User: A tyrosine sits on a strand of the target, in a site that also offers leucines, isoleucines and several charged residues. The target is an RCK C-terminal domain-containing protein from Sphingobacterium, and its partner is a 78-residue minibinder.

Target sequence: MQLFLDSFELNSNYSIVEADVPERYVGRSIQEIGFREHYDILVLTILKKTERDSLIGKSKIVTTVLRGIPKPDTVLQQGVIIVIYGDNRNIKEFLKL

Starting binder: SVEEDLLRRIRDSDGISDATRRQLLRMKRRVARTGRLDDIVDFYLYLRANVPRSDRRIRRAFLRFLFAYGHRILRAQQ

In silico complex, binder last:
Amino acid sequence: MQLFLDSFELNSNYSIVEADVPERYVGRSIQEIGFREHYDILVLTILKKTERDSLIGKSKIVTTVLRGIPKPDTVLQQGVIIVIYGDNRNIKEFLKL
Amino acid sequence: SVEEDLLRRIRDSDGISDATRRQLLRMKRRVARTGRLDDIVDFYLYLRANVPRSDRRIRRAFLRFLFAYGHRILRAQQ
């Protein structure tokens, strides 16, 4: 779990978190998981890591963003990072921390 | 206001290029004009990629700005 600000203290208990998809949710859709309904959290976007070659032959990892808000039928894949917004307690429950 | 604070932090930051500053201001104005979640996400992603993590003033001001829209967005997605 990574915070958008490593040492940011919110006036409320809310955070933006970039997290690897928990394994138990891999293969499920946004709608099936029910982020809002079950956890009161908002999925802002999904990040996909891609490996890109450089002209000197060394690999470079580039995070690629899926354009726009994830559709409800979007299935979460292993290796994807979700960006979520919500109350820290709800985020902790979703991530089983 | 949280919007005025964000504008001030973007304008006064020493940690970003003039090009980044201009783009941040453009994106902030677009969010204010449209109120669309897609525009807010674009603003977040650009800020995440182009503002150093050490520039906490811009990033904190952005979070406060997002909080002003956050509850509206959560309600609108039902």

How are mutants judged?

Model: Each is compared with the incumbent, the best design so far. All structures and changes in binding here come from computation, and none from measurement. In the starting model, binder helix 4 lies over that tyrosine, target Y85, while helix 3 covers neighbouring strand residues.

User: What does L to V at position 37 do?

Model: The modelled interface holds steady. On helix 3, valine rests against target I69 as leucine does, so either seems adequate. Binder V41 gains contact with that isoleucine, while binder F67 loses target Y85. The start remains the incumbent.

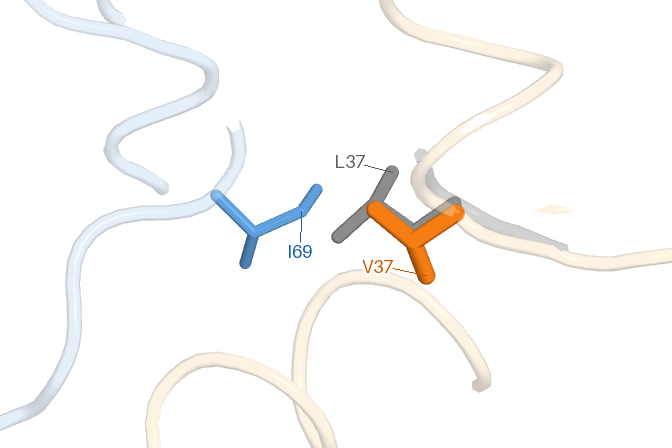
L to V at position 37 beside target I69, with the old side chain gray, the new one orange and target residues blue. Throughout, dashed lines are the polar contacts of just the one model drawn; the discussion ignores those that don't recur across predictions.

User: And Y to W at position 44?

Model: The modelled interface deteriorates sharply. This helix 3 tyrosine lies against target F4, I16 and V83 and hydrogen-bonds to target E18. The mutant has no reliable placement, but tryptophan's extra bulk and missing hydroxyl are plausible causes.

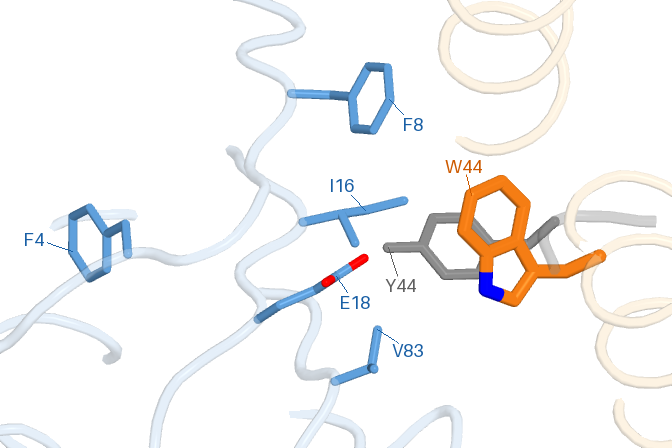
Y to W at position 44, with target F4, F8, I16, E18 and V83.

User: What about R to H at position 48 with L to D at position 74?

Model: Together they make the modelled interface deteriorate. R48 on binder helix 3 forms a salt bridge with target E18, and L74 on helix 4 nestles against target R36, L42 and Y85. Histidine may forfeit the bridge, and aspartate brings charge to a largely nonpolar spot, but the mutant's pose is uncertain and neither effect is isolated.

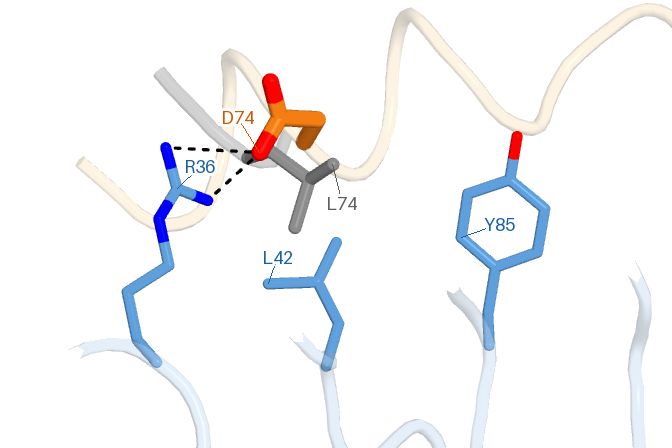
L to D at position 74, with target R36, L42 and Y85.

User: Suppose the mutant has R to K at position 48, L to K at position 66 and L to F at position 74?

Model: The modelled interface deteriorates greatly, and no trustworthy pose emerges. Binder L66, on helix 4, touches target I16 and Y85, where burying a lysine could be costly. A shorter reach toward target E18 or a bulky ring beside target L42 might also contribute.

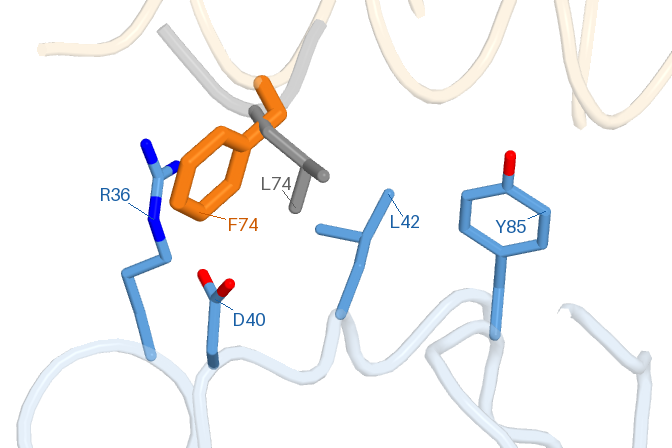
L to F at position 74, laid onto the earlier design's pose, with target R36, D40, L42 and Y85.

User: How do R to H at position 48, F to L at position 67 and Q to N at position 78 fare?

Model: There is a large deterioration in the modelled interface. The incumbent's F67, on helix 4, meets target L10, Y14 and Y85, whereas its terminal Q78 only grazes target R36. Losing the ring or the bridge to target E18 seems the likelier cause, though the new contacts cannot be established.

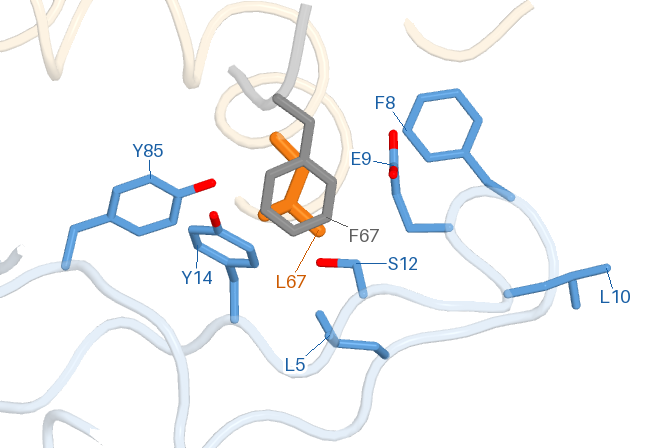
F to L at position 67, with target residues including L10, Y14 and Y85.

User: What follows from R to V at position 59?

Model: The modelled interface deteriorates. The arginine leans on target F4 from helix 4. Valine is shorter and less comfortable in a helix, but without a dependable pose those remain guesses at the cause.

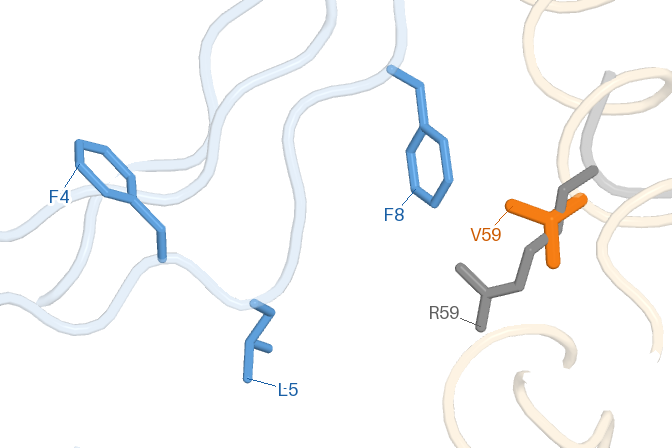
R to V at position 59, with target F4, L5 and F8.

User: And Y to I at position 44?

Model: With isoleucine the modelled interface deteriorates severely, leaving the binder's placement unresolved. Like tryptophan, it is hydrophobic but has no hydroxyl for target E18. Both results suggest that this spot suits tyrosine's particular shape and polar tip.

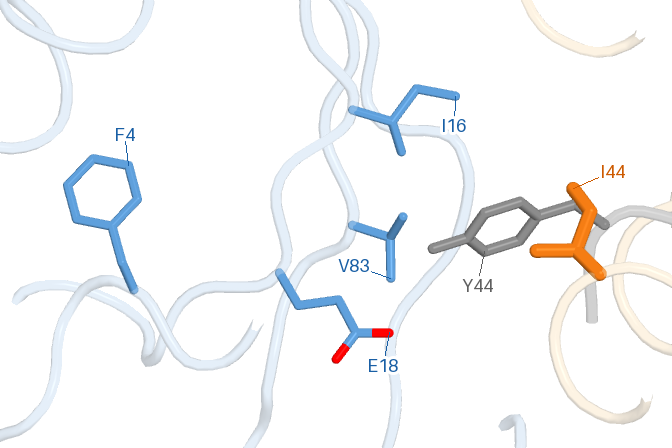
Y to I at position 44, with target F4, I16, E18 and V83.

User: What happens with D to R at position 38?

Model: The modelled interface is essentially unchanged, so the start is still the incumbent. The helix 3 aspartate skims target G68 and I69, and arginine skims only the latter. Such light contact may explain why reversing the charge matters little.

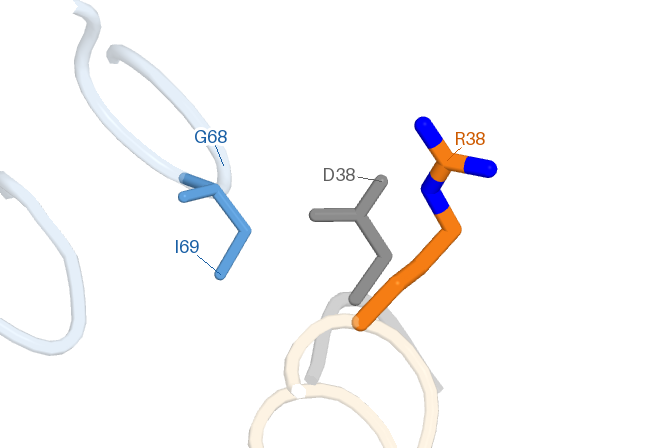
D to R at position 38, with target G68 and I69.

User: How about L to F at position 47 plus F to I at position 67?

Model: The modelled interface improves, and this mutant becomes the incumbent. Binder F47, on helix 3, keeps leucine's contact with target F4, perhaps benefiting from pairing two rings. Binder I67 gives up target L10 but retains target Y14 and Y85, adding a backbone hydrogen bond to Y85. Binder R64 now meets target L10, and the backbone of binder H71 also bonds to target Y85. Neither mutation can take sole credit.

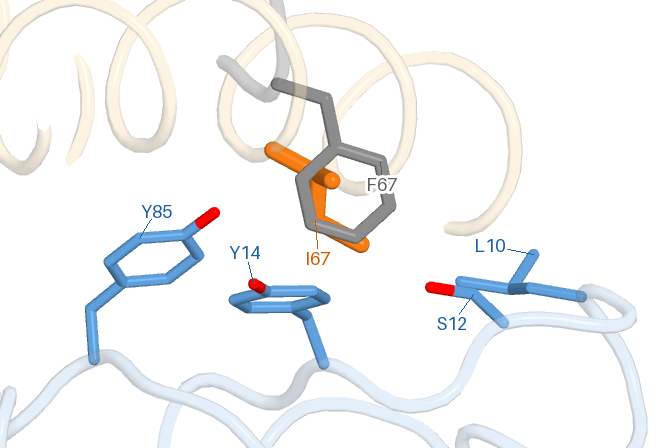
F to I at position 67, with target L10, S12, Y14 and Y85.

User: What comes of R to S at position 53, R to I at position 60 and L to W at position 66?

Model: The modelled interface deteriorates steeply. Binder loop position 53 has no lasting target contact either way. On helix 4, R60 touches target L5 and L10 and pairs with target E9, while isoleucine merely brushes L10. Binder W66 reaches beyond target I16 to L44 and V83, but binder V41 loses target L44, and binder Y44 loses target F4 and V83. The large ring may displace its neighbours, and new bonds from binder D38 to target R67 and G68 do not make up the difference.

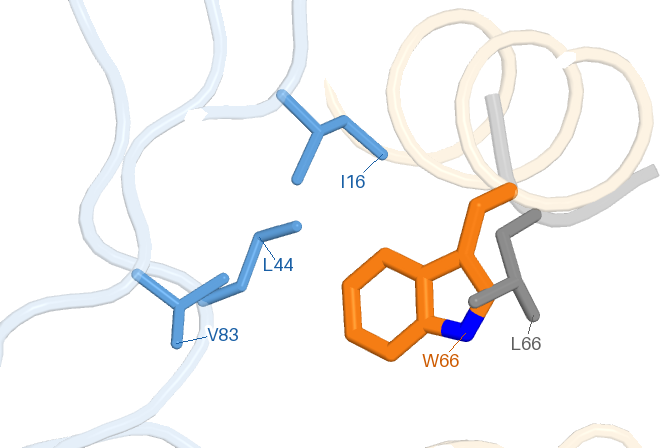
L to W at position 66, with the old binder laid onto the new pose beside target I16, L44 and V83.

User: And R to Y at position 64 with H to V at position 71?

Model: This pair makes the modelled interface deteriorate badly. On the incumbent's helix 4, R64 touches target L10, while H71 lies against target Y14 and bonds through its backbone to target Y85. The mutant cannot be placed with confidence, so it is unclear which contact suffers.

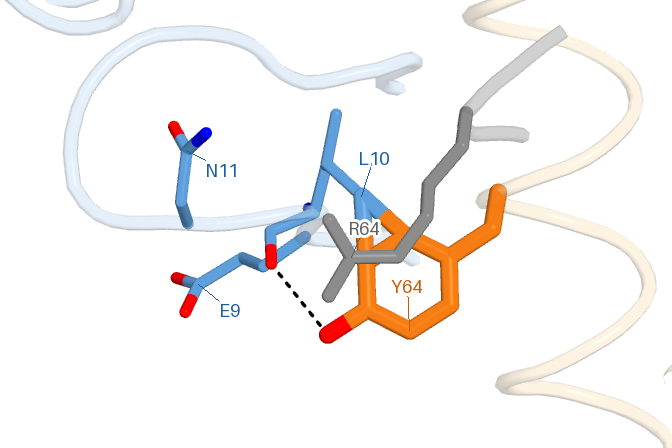
R to Y at position 64, with target E9, L10 and N11.

User: What if L to W at position 66 accompanies H to R at position 71?

Model: The modelled interface deteriorates. Tryptophan again takes target L44 and V83 as binder V41 and Y44 lose them, which supports the crowding interpretation. Binder D38 gains the same bonds as before, but binder R48 no longer packs against target E18. Binder R71 touches target Y85 without histidine's backbone bond or its contact with target Y14, so both mutations may contribute.

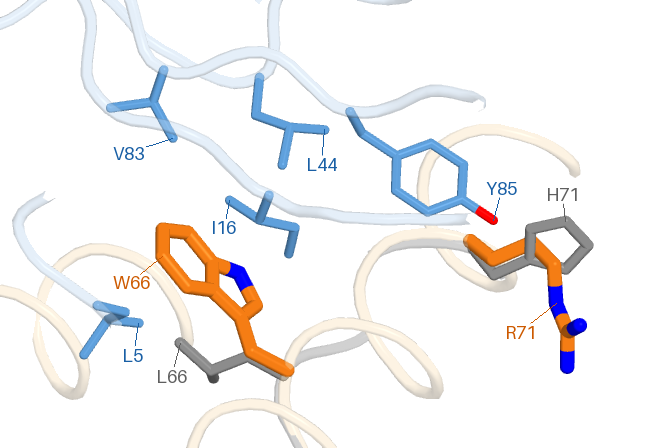
L to W at position 66 and H to R at position 71, with the old binder laid onto the new pose beside target I16, L44, V83 and Y85.

User: And H to Q at position 71 alone?

Model: The modelled interface deteriorates here too. Glutamine preserves the contacts with target Y14 and Y85, yet binder R59 loses target F4, binder R64 loses target L10, and binder L74 loses its backbone bond to target R36. Histidine may help seat the whole helix.

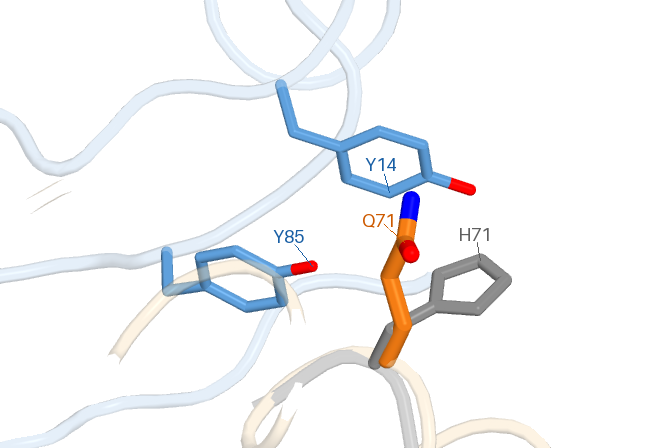
H to Q at position 71, with target Y14 and Y85.

User: What about R to M at position 59, H to Y at position 71 and I to M at position 73?

Model: A large deterioration of the modelled interface follows. Binder Y71 retains histidine's contacts, but M59 hardly reaches target F4 and lacks arginine's hydrogen bond to its backbone. Also on helix 4, M73 lets go of target L42, and L63 loses target I16. Several losses along the helix may add up.

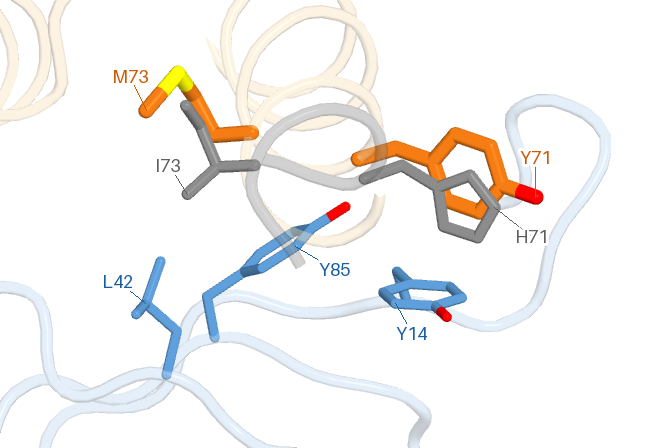
H to Y at position 71 and I to M at position 73, with target Y14, L42 and Y85.

User: What does A to K at position 68 do?

Model: It improves the modelled interface, and K68 joins F47 and I67 in the incumbent. Neither alanine nor lysine at this helix 4 position makes a persistent target contact, so the contacts do not explain the gain.

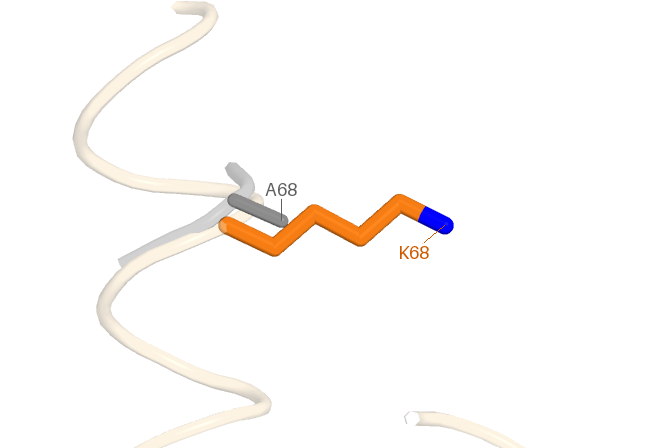
A to K at position 68, with no target residue close enough to draw.

User: How do Y to F at position 46, I to F at position 67 and G to L at position 70 fare?

Model: The modelled interface improves, and all three pass into the incumbent. Position 46, on binder helix 3, has no stable target contact before or after. The restored F67 loses a backbone bond to target Y85 but spreads across target L10, S12, Y14, S15, I16 and Y85. On helix 4, where glycine scarcely meets target L42 and Y85, L70 presses against target I16, L44 and Y85, plausibly filling a hydrophobic gap. Binder D38 and L74 gain packing, while binder L66 recedes from target I16 and binder H71 loses its backbone bond. Individual contributions remain unresolved.

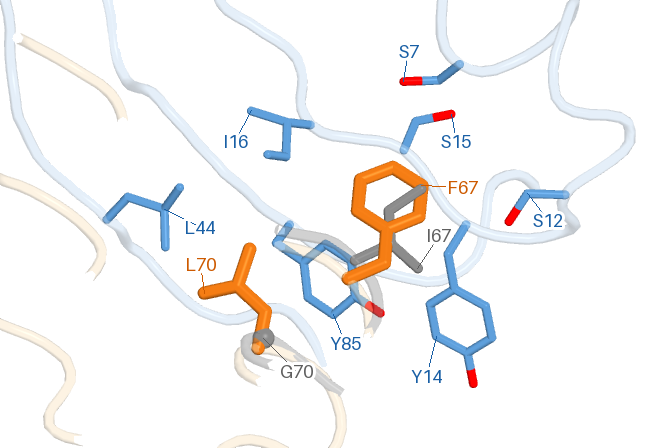
I to F at position 67 and G to L at position 70, with target residues including Y14, I16, L44 and Y85.

User: And F to I at position 67, L to G at position 70 and I to T at position 73?

Model: The modelled interface deteriorates heavily. Binder I67 covers only target Y14, S15 and Y85, G70 abandons target I16 and L44, and T73 just brushes target L42. Hydrogen bonds to target Y14 and Y85 appear, and binder L66 regains target I16, but these apparently cannot replace the lost nonpolar packing.

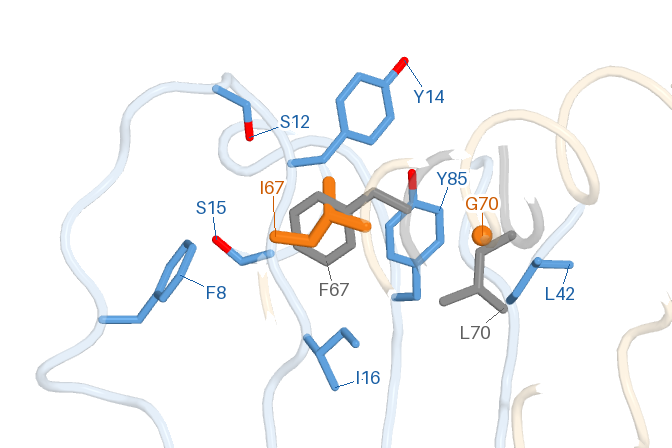
F to I at position 67 and L to G at position 70, with target residues including Y14, I16, L42 and Y85.

User: What happens with L to I at position 66?

Model: The modelled interface stays level, and the incumbent stands. Both side chains only graze target I16, so a similarly sized hydrophobic residue seems to disturb little.

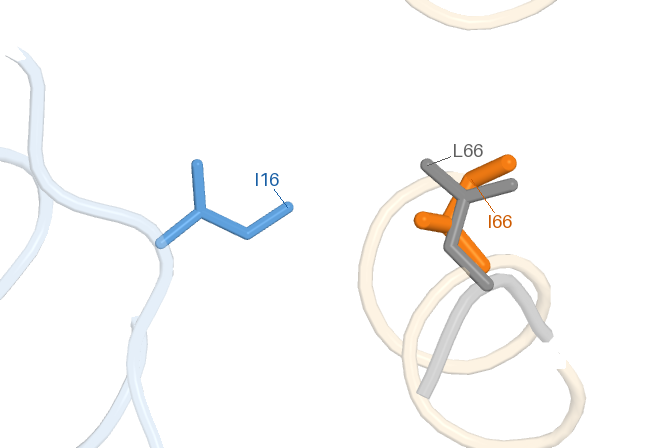
L to I at position 66, with target I16.

User: And L to H at position 63?

Model: No appreciable change appears in the modelled interface, so leucine stays. Histidine trades packing against target L10 for a faint touch on target I16. Binder R60 and L74 lose some packing, while the backbone of binder I73 gains a hydrogen bond to target R36, perhaps compensating.

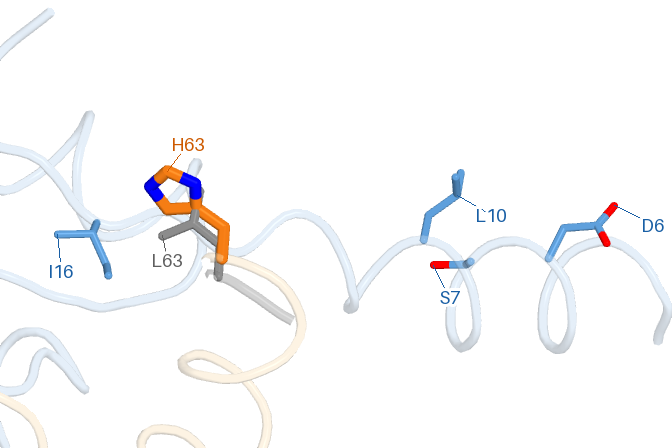
L to H at position 63, with target D6, S7, L10 and I16.

User: Which design is best overall?

Model: The incumbent is: SVEEDLLRRIRDSDGISDATRRQLLRMKRRVARTGRLDDIVDFYLFFRANVPRSDRRIRRAFLRFLFKYLHRILRAQQ

It carries Y to F at position 46, L to F at position 47, A to K at position 68 and G to L at position 70, with F67 as in the start. Its modelled interface is greatly improved over the starting one and is predicted with confidence.

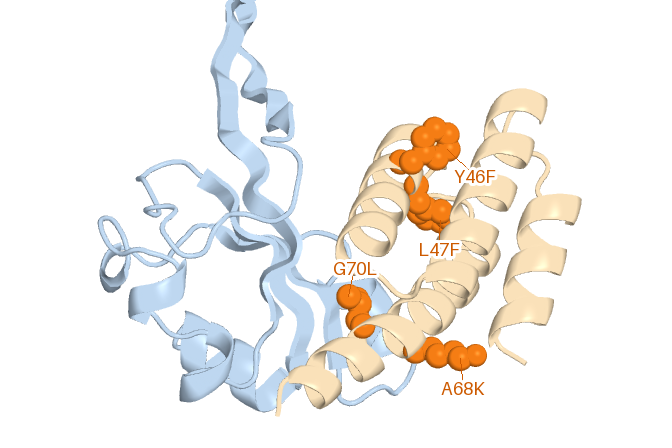
The whole final complex, with the target pale blue, the binder pale orange and side chains that differ from the start as orange spheres.

User: What does this target want from a binder?

Model: The predictions favor hydrophobic coverage of target I16, L42, L44 and Y85. Binder helix 4 provides it through a ring at position 67 and aliphatic side chains at 70, 73 and 74, although that evidence comes from combined mutations. Single mutations support binder Y44, which bonds to target E18, and binder H71 against target Y14. They also favor arginine over valine at position 59 and, for unclear reasons, lysine at 68. Salt bridges from binder R48 to target E18 and from binder R75 to target D40 complete the best model.

Binder positions 37, 38 and 63 tolerate the replacements tried, and position 66 accepts leucine or isoleucine. The predictions disfavor replacing binder Y44 or H71, as well as combinations that remove R48, put lysine or tryptophan at 66, or strip nonpolar bulk from positions 67, 70 and 73.